Interviewer: The target is a molybdopterin-dependent oxidoreductase from a Planctomycetaceae bacterium: MTLQLILQQTPGMERTVTYEQLRELPHELQIDDISSLFPGRSGMGIRFGPFVRQILEYQGPLGNVELHASADQFCKVIAWDQIESQAILVYEQQGQPLPQSAGGPFRLLVPGTVLCGTGTLDNCVNVKHLDRVVLDSSPETPV

The starting minibinder is: NPVRRFRFSFYRNYKRVARELGEYYGEKYGLDAQDLYQQFYSEFNYIDDQLNILADAVDRLEAQQ

Predicted complex (target, then binder):
Amino acid sequence: MTLQLILQQTPGMERTVTYEQLRELPHELQIDDISSLFPGRSGMGIRFGPFVRQILEYQGPLGNVELHASADQFCKVIAWDQIESQAILVYEQQGQPLPQSAGGPFRLLVPGTVLCGTGTLDNCVNVKHLDRVVLDSSPETPV
Amino acid sequence: NPVRRFRFSFYRNYKRVARELGEYYGEKYGLDAQDLYQQFYSEFNYIDDQLNILADAVDRLEAQQ
């Protein structure tokens, strides 16, 4: 079993990131204790926007992002600019990879959003079991 | 911890229930079943989180006794 997250730039390349590689990323990207952003939760995360930019080595425009939990046949699509500055990728709890029961091995959380738990069936982006992120790097093309 | 026991029952079932809701209301109202599934699944994920937070609160209450 591989603790891997796939980042895919469309068109272009795909990069695979392991739990160990996440831990080695610069400290300024890390959130050592997510409880300050998400009351009642514990664990360590990484700032998702800068993380993605660093792994893909891409600073240009991005359109929509697809957030996949493939085992659950789940894909959330949202504009990248709605999550880039605030989303946290949670990947560790108690010094170990984030357990399945906490939404691991990789989980996306967005602080301060009202997209979840409003009683409307809307676009909650707190994705459990995240295994693939697909980014549109050609957003100037209309659809 | 009774809250945690309830949470695990919910956790084991909510993906299936979300799928069933998407299929039922998709057929009933001519809507996209996959889209409805994903909407219900997302909301159930939030509920599961709240149940887990409450279960942890009960653990802390018990530890204070």
């Amino acid at each position: 079993m591989t603790l891997q997250l796939i980042l895919q730039q469309t068109p272009g390349m795909e990069r695979t990131v392991t739990y160990e590689q996440l831990r080695e990323l610069p400290h300024e990207l890390q959130i050592d204790d997510i409880s300050s952003l998400f009351p009642g939760r514990s664990g360590m995360g990484i700032r998702f926007g800068p993380f993605v930019r660093q792994i893909l080595e891409y600073q240009g425009p991005l359109g929509n992002v697809e957030l996949h939990a493939s085992a659950d046949q789940f894909c959330k699509v949202i504009a990248w600019d709605q999550i880039e500055s605030q989303a946290i990728l949670v990947y560790e709890q108690q010094g170990q990879p984030l357990p399945q029961s906490a939404g691991g091995p990789f989980r996306l959380l967005v602080p301060g959003t009202v997209l979840c738990g409003t009683g409307t069936l809307d676009n909650c982006v707190n994705v459990k079991h995240l295994d693939r992120v697909v980014l549109d790097s050609s957003p100037e093309t209309p659809v | 911890n009774p809250v945690r026991r309830f949470r695990f029952s919910f956790y084991r079932n909510y993906k299936r229930v979300a799928r069933e809701l998407g299929e039922y209301y998709g057929e009933k109202y001519g809507l996209d079943a996959q889209d409805l599934y994903q909407q219900f699944y997302s909301e159930f994920n939030y509920i599961d989180d709240q149940l887990n937070i409450l279960a942890d609160a009960v653990d802390r209450l018990e530890a204070q006794q």

Designer: All structures and changes in binding discussed here are computed predictions, with no laboratory measurement behind them.

Interviewer: What happens with Tyr37Glu/Ser42Gly/Asn45Lys, in the binder's second helix?

Designer: It is a large predicted loss, leaving no reliable binding pose. Originally, Tyr37 hydrogen-bonds to the backbone of target Asp72, Ser42 grazes target Phe74 and Cys124, and Asn45 rests against target Lys128. The new glutamate and lysine may each meet a like charge, though their effects cannot be separated.

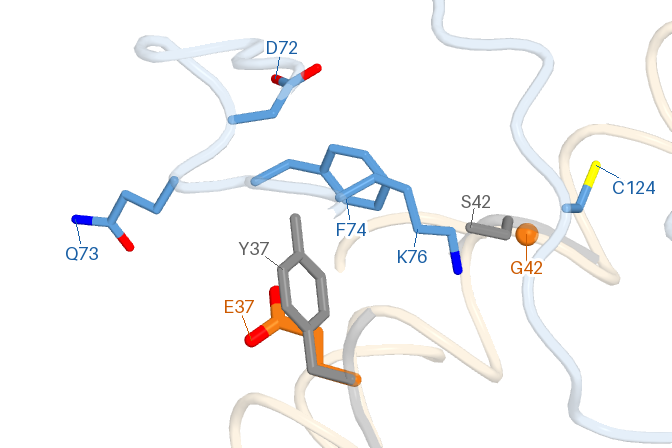
Ser42Gly and Tyr37Glu are laid onto the earlier pose, with old side chains gray, new ones orange, and target residues, including Asp72 and Phe74, blue. Here and below, any dashes link polar atoms that lie close in one sampled model; the text follows the consensus of the predictions, so the two can differ.

Interviewer: And Tyr14Lys/Tyr41Glu/Glu43Tyr?

Designer: This candidate is expected to be a much weaker binder, and its placement is uncertain. Tyr14 only brushes the target, but Tyr41 engages target Asp72 and Phe74, and Glu43 engages target Gly117 and Leu121. Trading a ring for an acid beside Asp72 plausibly contributes.

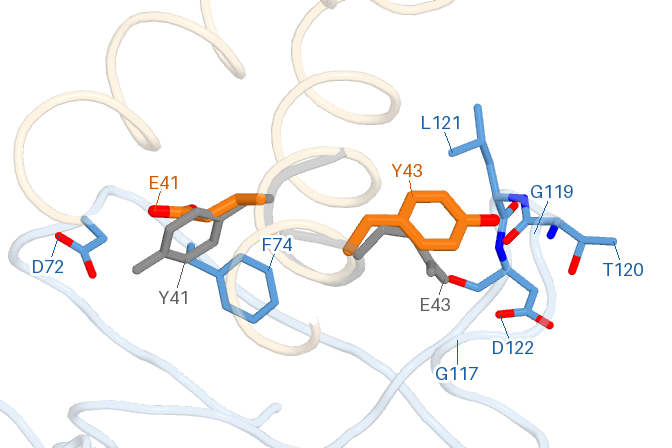
Glu43Tyr and Tyr41Glu are laid onto the earlier pose near target Asp72, Phe74 and Leu121.

Interviewer: What about Tyr11Leu/Asp48Lys/Asp49Trp?

Designer: Together they are predicted to be very harmful, with no dependable pose. Tyr11 lies against target Ser101, both aspartates form salt bridges with target Lys128, and Asp49 also pairs with target Arg41 and Arg107. That positive patch probably needs acidic partners.

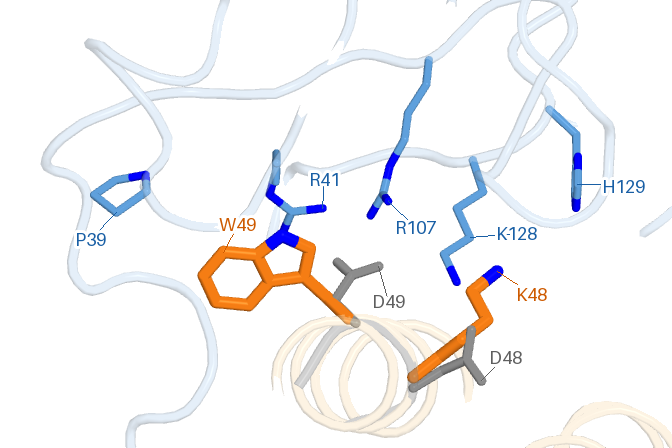
Asp49Trp and Asp48Lys are laid onto the earlier pose near target Arg41, Arg107 and Lys128.

Interviewer: How does Asp56Glu fare?

Designer: It is predicted to be harmless but no improvement, so it is not kept. Either acid only skims target Gly40, at the edge of the interface.

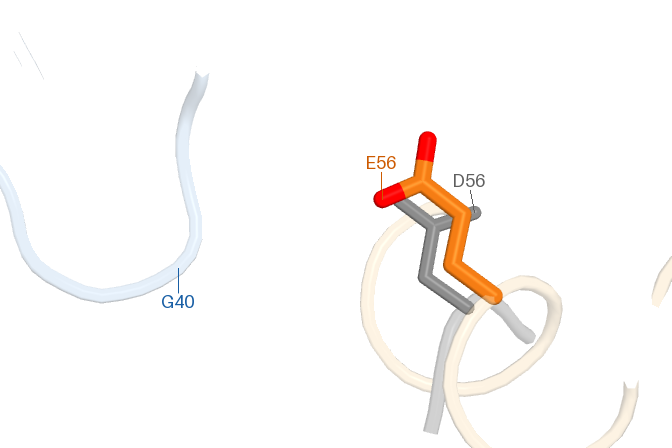
Asp56Glu is shown with target Gly40.

Interviewer: And Tyr46Trp?

Designer: Predicted binding is essentially unchanged, and tyrosine stays. Both rings lie against target Cys116 and Gly117, so the larger one finds no new partner.

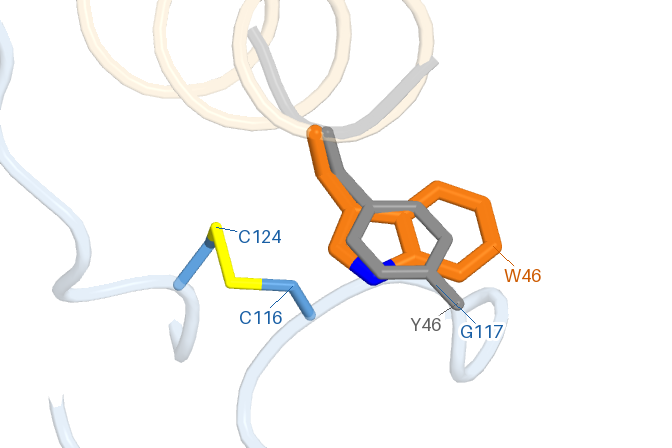
Tyr46Trp appears with target Cys116, Gly117 and Cys124.

Interviewer: What does Gln34Leu/Gln39Val/Asp49Glu do?

Designer: It makes a far poorer predicted binder that cannot be placed reliably. Leucine cannot reproduce Gln34's hydrogen bond to the backbone of target Gln73. Valine may alter the packing against target Leu121, and a longer acid at 49 may fit the positive patch badly. Any of these could be responsible.

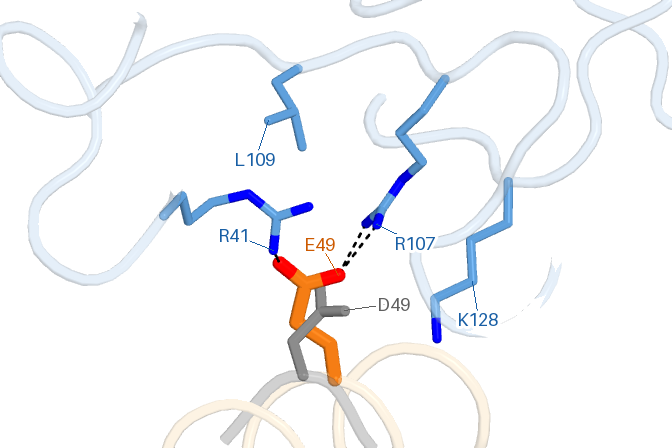
Asp49Glu is shown with target Arg41, Arg107 and Lys128.

Interviewer: And Tyr11Leu/Tyr14Asp/Tyr41Arg?

Designer: That brings a large predicted loss and no trustworthy pose. Three rings disappear, including Tyr41, which hydrogen-bonds to target Asp72 and packs against it and Phe74. Both candidates replacing Tyr41 fare badly, although neither isolates it.

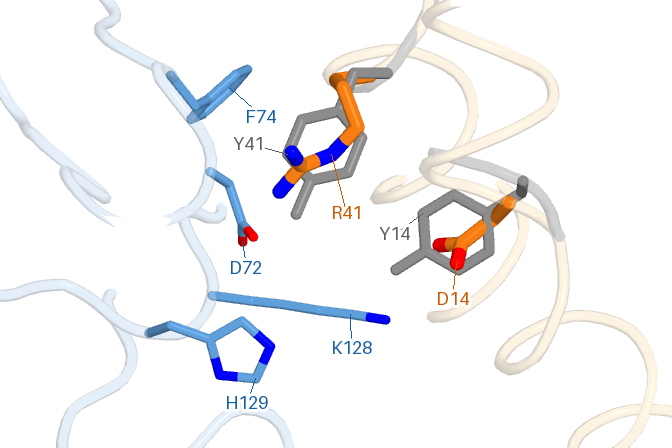
Tyr41Arg and Tyr14Asp appear with target Asp72, Phe74 and Lys128.

Interviewer: What about Ser42Asp?

Designer: It is expected to be a weaker binder, so the starting sequence remains the best design so far. Where serine makes only glancing contact, aspartate packs against target Phe74 and forms a salt bridge with target Lys76. Those added contacts do not explain the loss, though partly burying a charge may be costly.

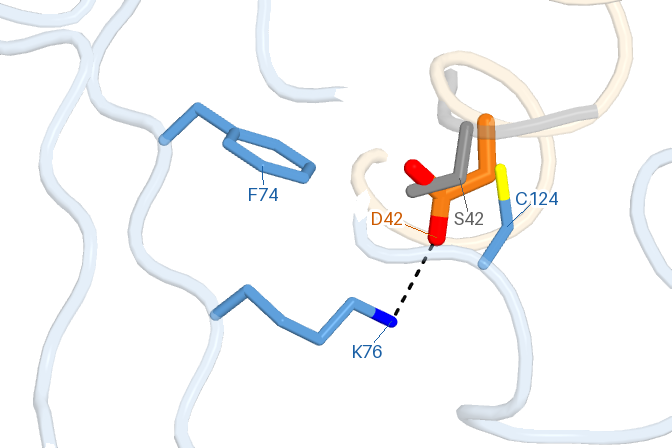
Ser42Asp is shown with target Phe74, Lys76 and Cys124.

Interviewer: And Tyr14Lys alone, in the first helix?

Designer: It is a predicted gain and becomes the best design so far. Tyrosine scarcely reaches target Lys128, and lysine puts a like charge near it, so the contacts offer no explanation. The result suggests that the earlier loss involving Tyr14Lys owes more to its companion substitutions.

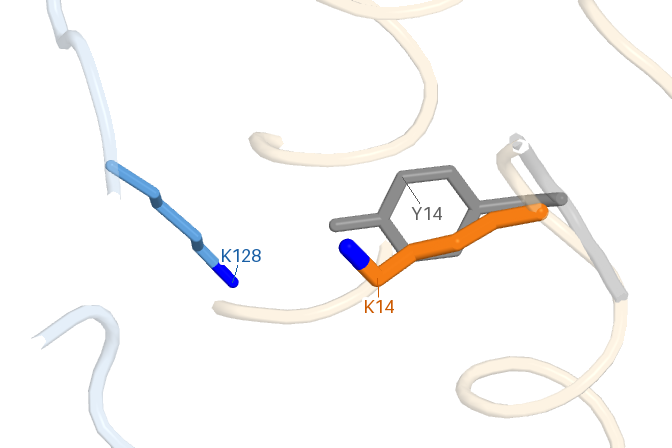
Tyr14Lys appears with target Lys128.

Interviewer: On that background, what does Tyr46Ser do?

Designer: It is predicted to be helpful and is carried forward. Ring packing against target Cys116 and Gly117 gives way to a hydrogen bond with the Gly117 backbone. Binder Glu43 gains hydrogen bonds to the backbones of target Gly119 and Leu121, while binder Arg19 and Ser42 lose contacts with target Gln73 and Cys124, respectively. Since tryptophan makes no difference here, a small polar side chain may suit this loop better than either ring.

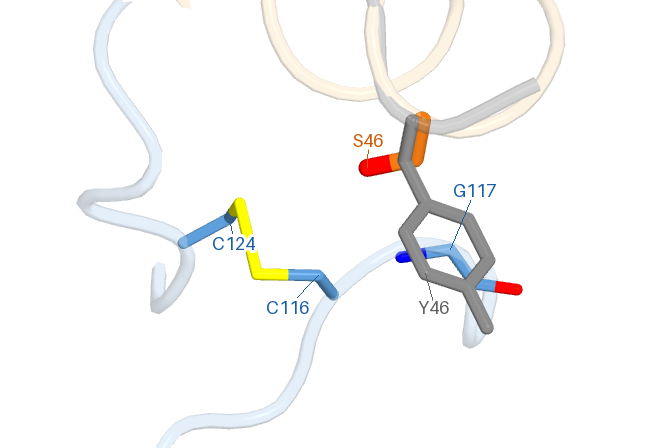
Tyr46Ser is shown with target Cys116, Gly117 and Cys124.

Interviewer: How about Gln38Leu/Glu43Tyr/Ile53Met?

Designer: This is a much poorer predicted binder. Leu38 still touches target Phe74 but lacks glutamine's hydrogen bond to the backbone of target Cys75. Tyr43 lies against target Gly117 and Gly119 without glutamate's backbone bonds, and Met53 has less contact with target Gly40. Binder Ser46 also loses its hydrogen bond. Packing seems a poor replacement for these polar links.

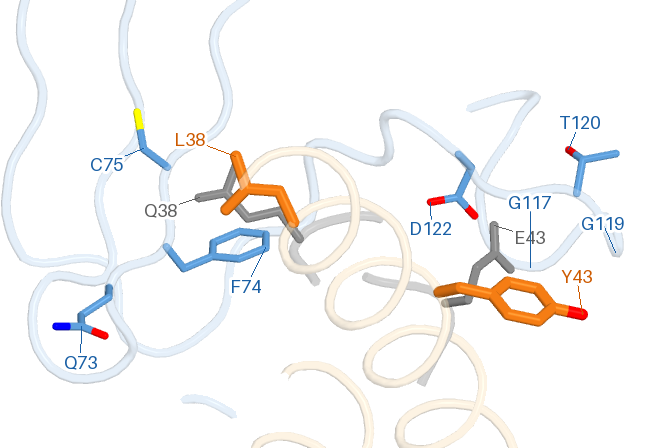
Glu43Tyr and Gln38Leu appear with target Phe74, Cys75, Gly117 and Gly119.

Interviewer: And Phe40His?

Designer: A large predicted loss follows, and the pose becomes uncertain. Phe40 packs against target Leu121, and the smaller, more polar histidine is probably a poor partner for that hydrophobic side chain.

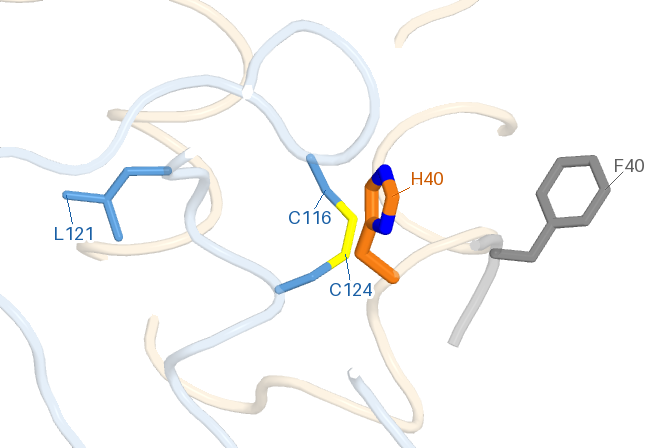
Phe40His is shown with target Cys116, Leu121 and Cys124.

Interviewer: What happens with Arg7His?

Designer: It is predicted to be harmful. Although Arg7 sits near the like charge of target Lys128, it hydrogen-bonds to the backbone of target Ser101. Histidine, perhaps too short, makes no lasting contact, and binder Glu43 loses its bonds to target Gly119 and Leu121.

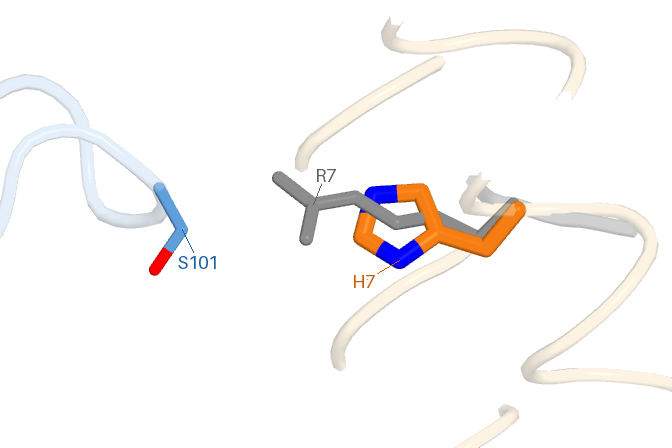
Arg7His appears with target Ser101.

Interviewer: And Gln39Ile?

Designer: The candidate is expected to be a far weaker binder. Isoleucine touches target Leu121 as glutamine does, but binder Tyr11 loses its packing against target Ser101, and binder Glu43 loses hold of target Gly119. The branched side chain may disturb the fit elsewhere.

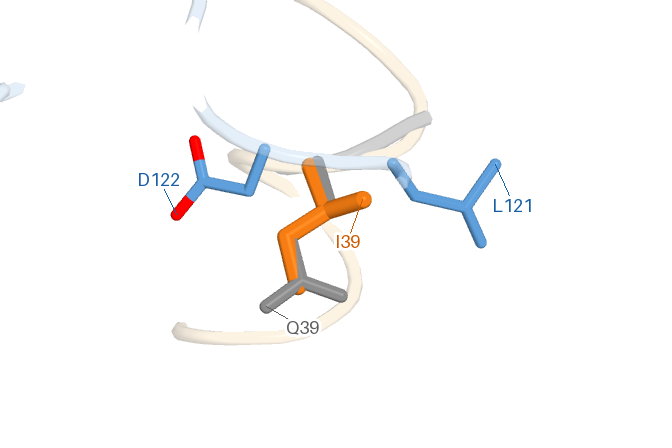
Gln39Ile is shown with target Leu121 and Asp122.

Interviewer: What about Val3Ile/Lys15Arg/Gln38Lys?

Designer: The set is predicted to be very harmful, with no reliable placement. Val3 has no stable contact, whereas Lys15 forms a salt bridge with target Asp72, and Gln38 engages target Phe74 and Cys75. The latter two positions are the likelier causes.

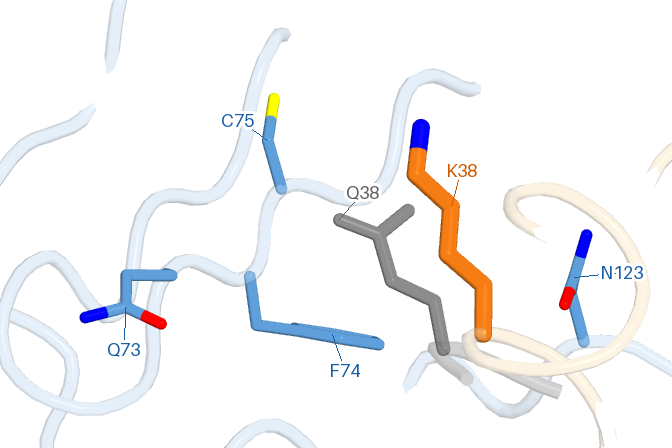
Gln38Lys appears with target Gln73, Phe74 and Cys75.

Interviewer: And Phe8Glu/Gln39Ile/Asp48Glu?

Designer: This is a better predicted binder, so all three join Tyr14Lys and Tyr46Ser in the best design so far. The pose shifts: binder position 39 moves from target Leu121 to Cys116, and binder Phe40 also leaves Leu121. Glu48 preserves the salt bridge with target Lys128, while position 8 has no stable contact before or after. Binder Tyr11 switches from target Ser101 to Gln100, gaining a hydrogen bond, and binder Arg7 trades its bond to Ser101 for packing. Because Gln39Ile alone is a large predicted loss, its effect appears to depend on its companions, and no single substitution earns the credit.

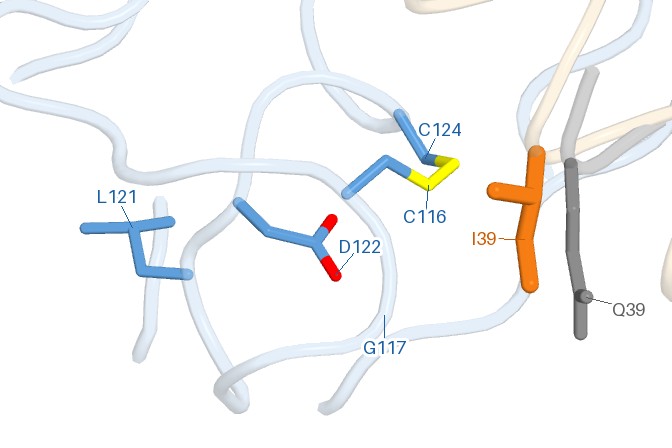
Gln39Ile is shown with target Cys116, Leu121 and Cys124.

Interviewer: From there, what does Lys15Asp do?

Designer: It causes a large predicted loss, with no convincing pose. Lys15 forms a salt bridge with target Asp72 and hydrogen-bonds to the backbone of target Ala71. Reversing its charge likely turns attraction into repulsion.

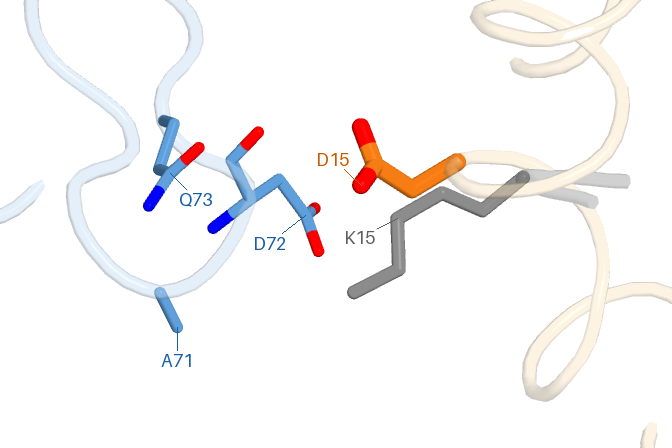
Lys15Asp appears with target Ala71, Asp72 and Gln73.

Interviewer: And Glu43Ile?

Designer: It is expected to be a much weaker binder. In the shifted pose, Glu43 lies against target Leu115 and Cys116, hydrogen-bonding to the Cys116 backbone and to target Asn123. Isoleucine merely brushes Leu115, which suggests this site needs both reach and polarity.

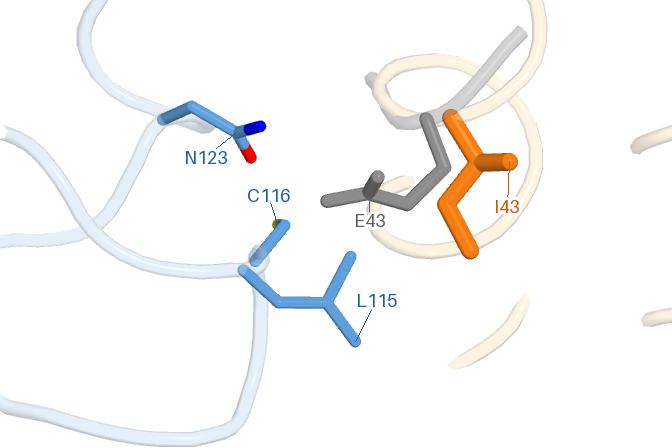
Glu43Ile is shown with target Leu115, Cys116 and Asn123.

Interviewer: Which design is best overall?

Designer: It carries Phe8Glu/Tyr14Lys/Gln39Ile/Tyr46Ser/Asp48Glu and is a far better predicted binder than the start: NPVRRFRESFYRNKKRVARELGEYYGEKYGLDAQDLYQIFYSEFNSIEDQLNILADAVDRLEAQQ

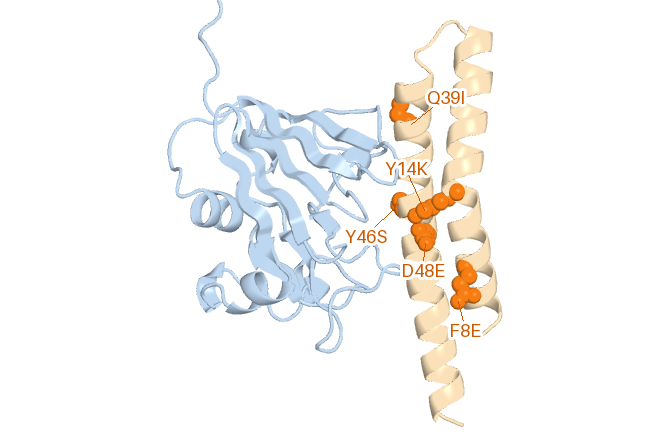
The final complex shows the target in pale blue and the binder in pale orange, with side chains that differ from the start as orange spheres.

Interviewer: What does this target want from a binder?

Designer: The predictions favor complementary charges at two sites: lysine at binder position 15 for target Asp72, and acids at 48 and 49 for the target's Arg41, Arg107 and Lys128 patch. Along target Asp72 to Cys75, they favor keeping the binder's hydrogen-bonding Gln34, Tyr37, Gln38 and Tyr41. Support for those four and the two acids comes only from combined substitutions.

Near the target's Cys116 loop, they favor a long polar glutamate at 43, a small serine at 46 and, at least in the earlier pose, phenylalanine over histidine at 40. In the first helix, arginine is preferred to histidine at 7, and lysine to tyrosine at 14. They argue against aspartate at 15 or 42 and against exchanging hydrogen bonds for hydrophobic bulk. Isoleucine at 39 is favored only in the candidate that also carries Glu8 and Glu48.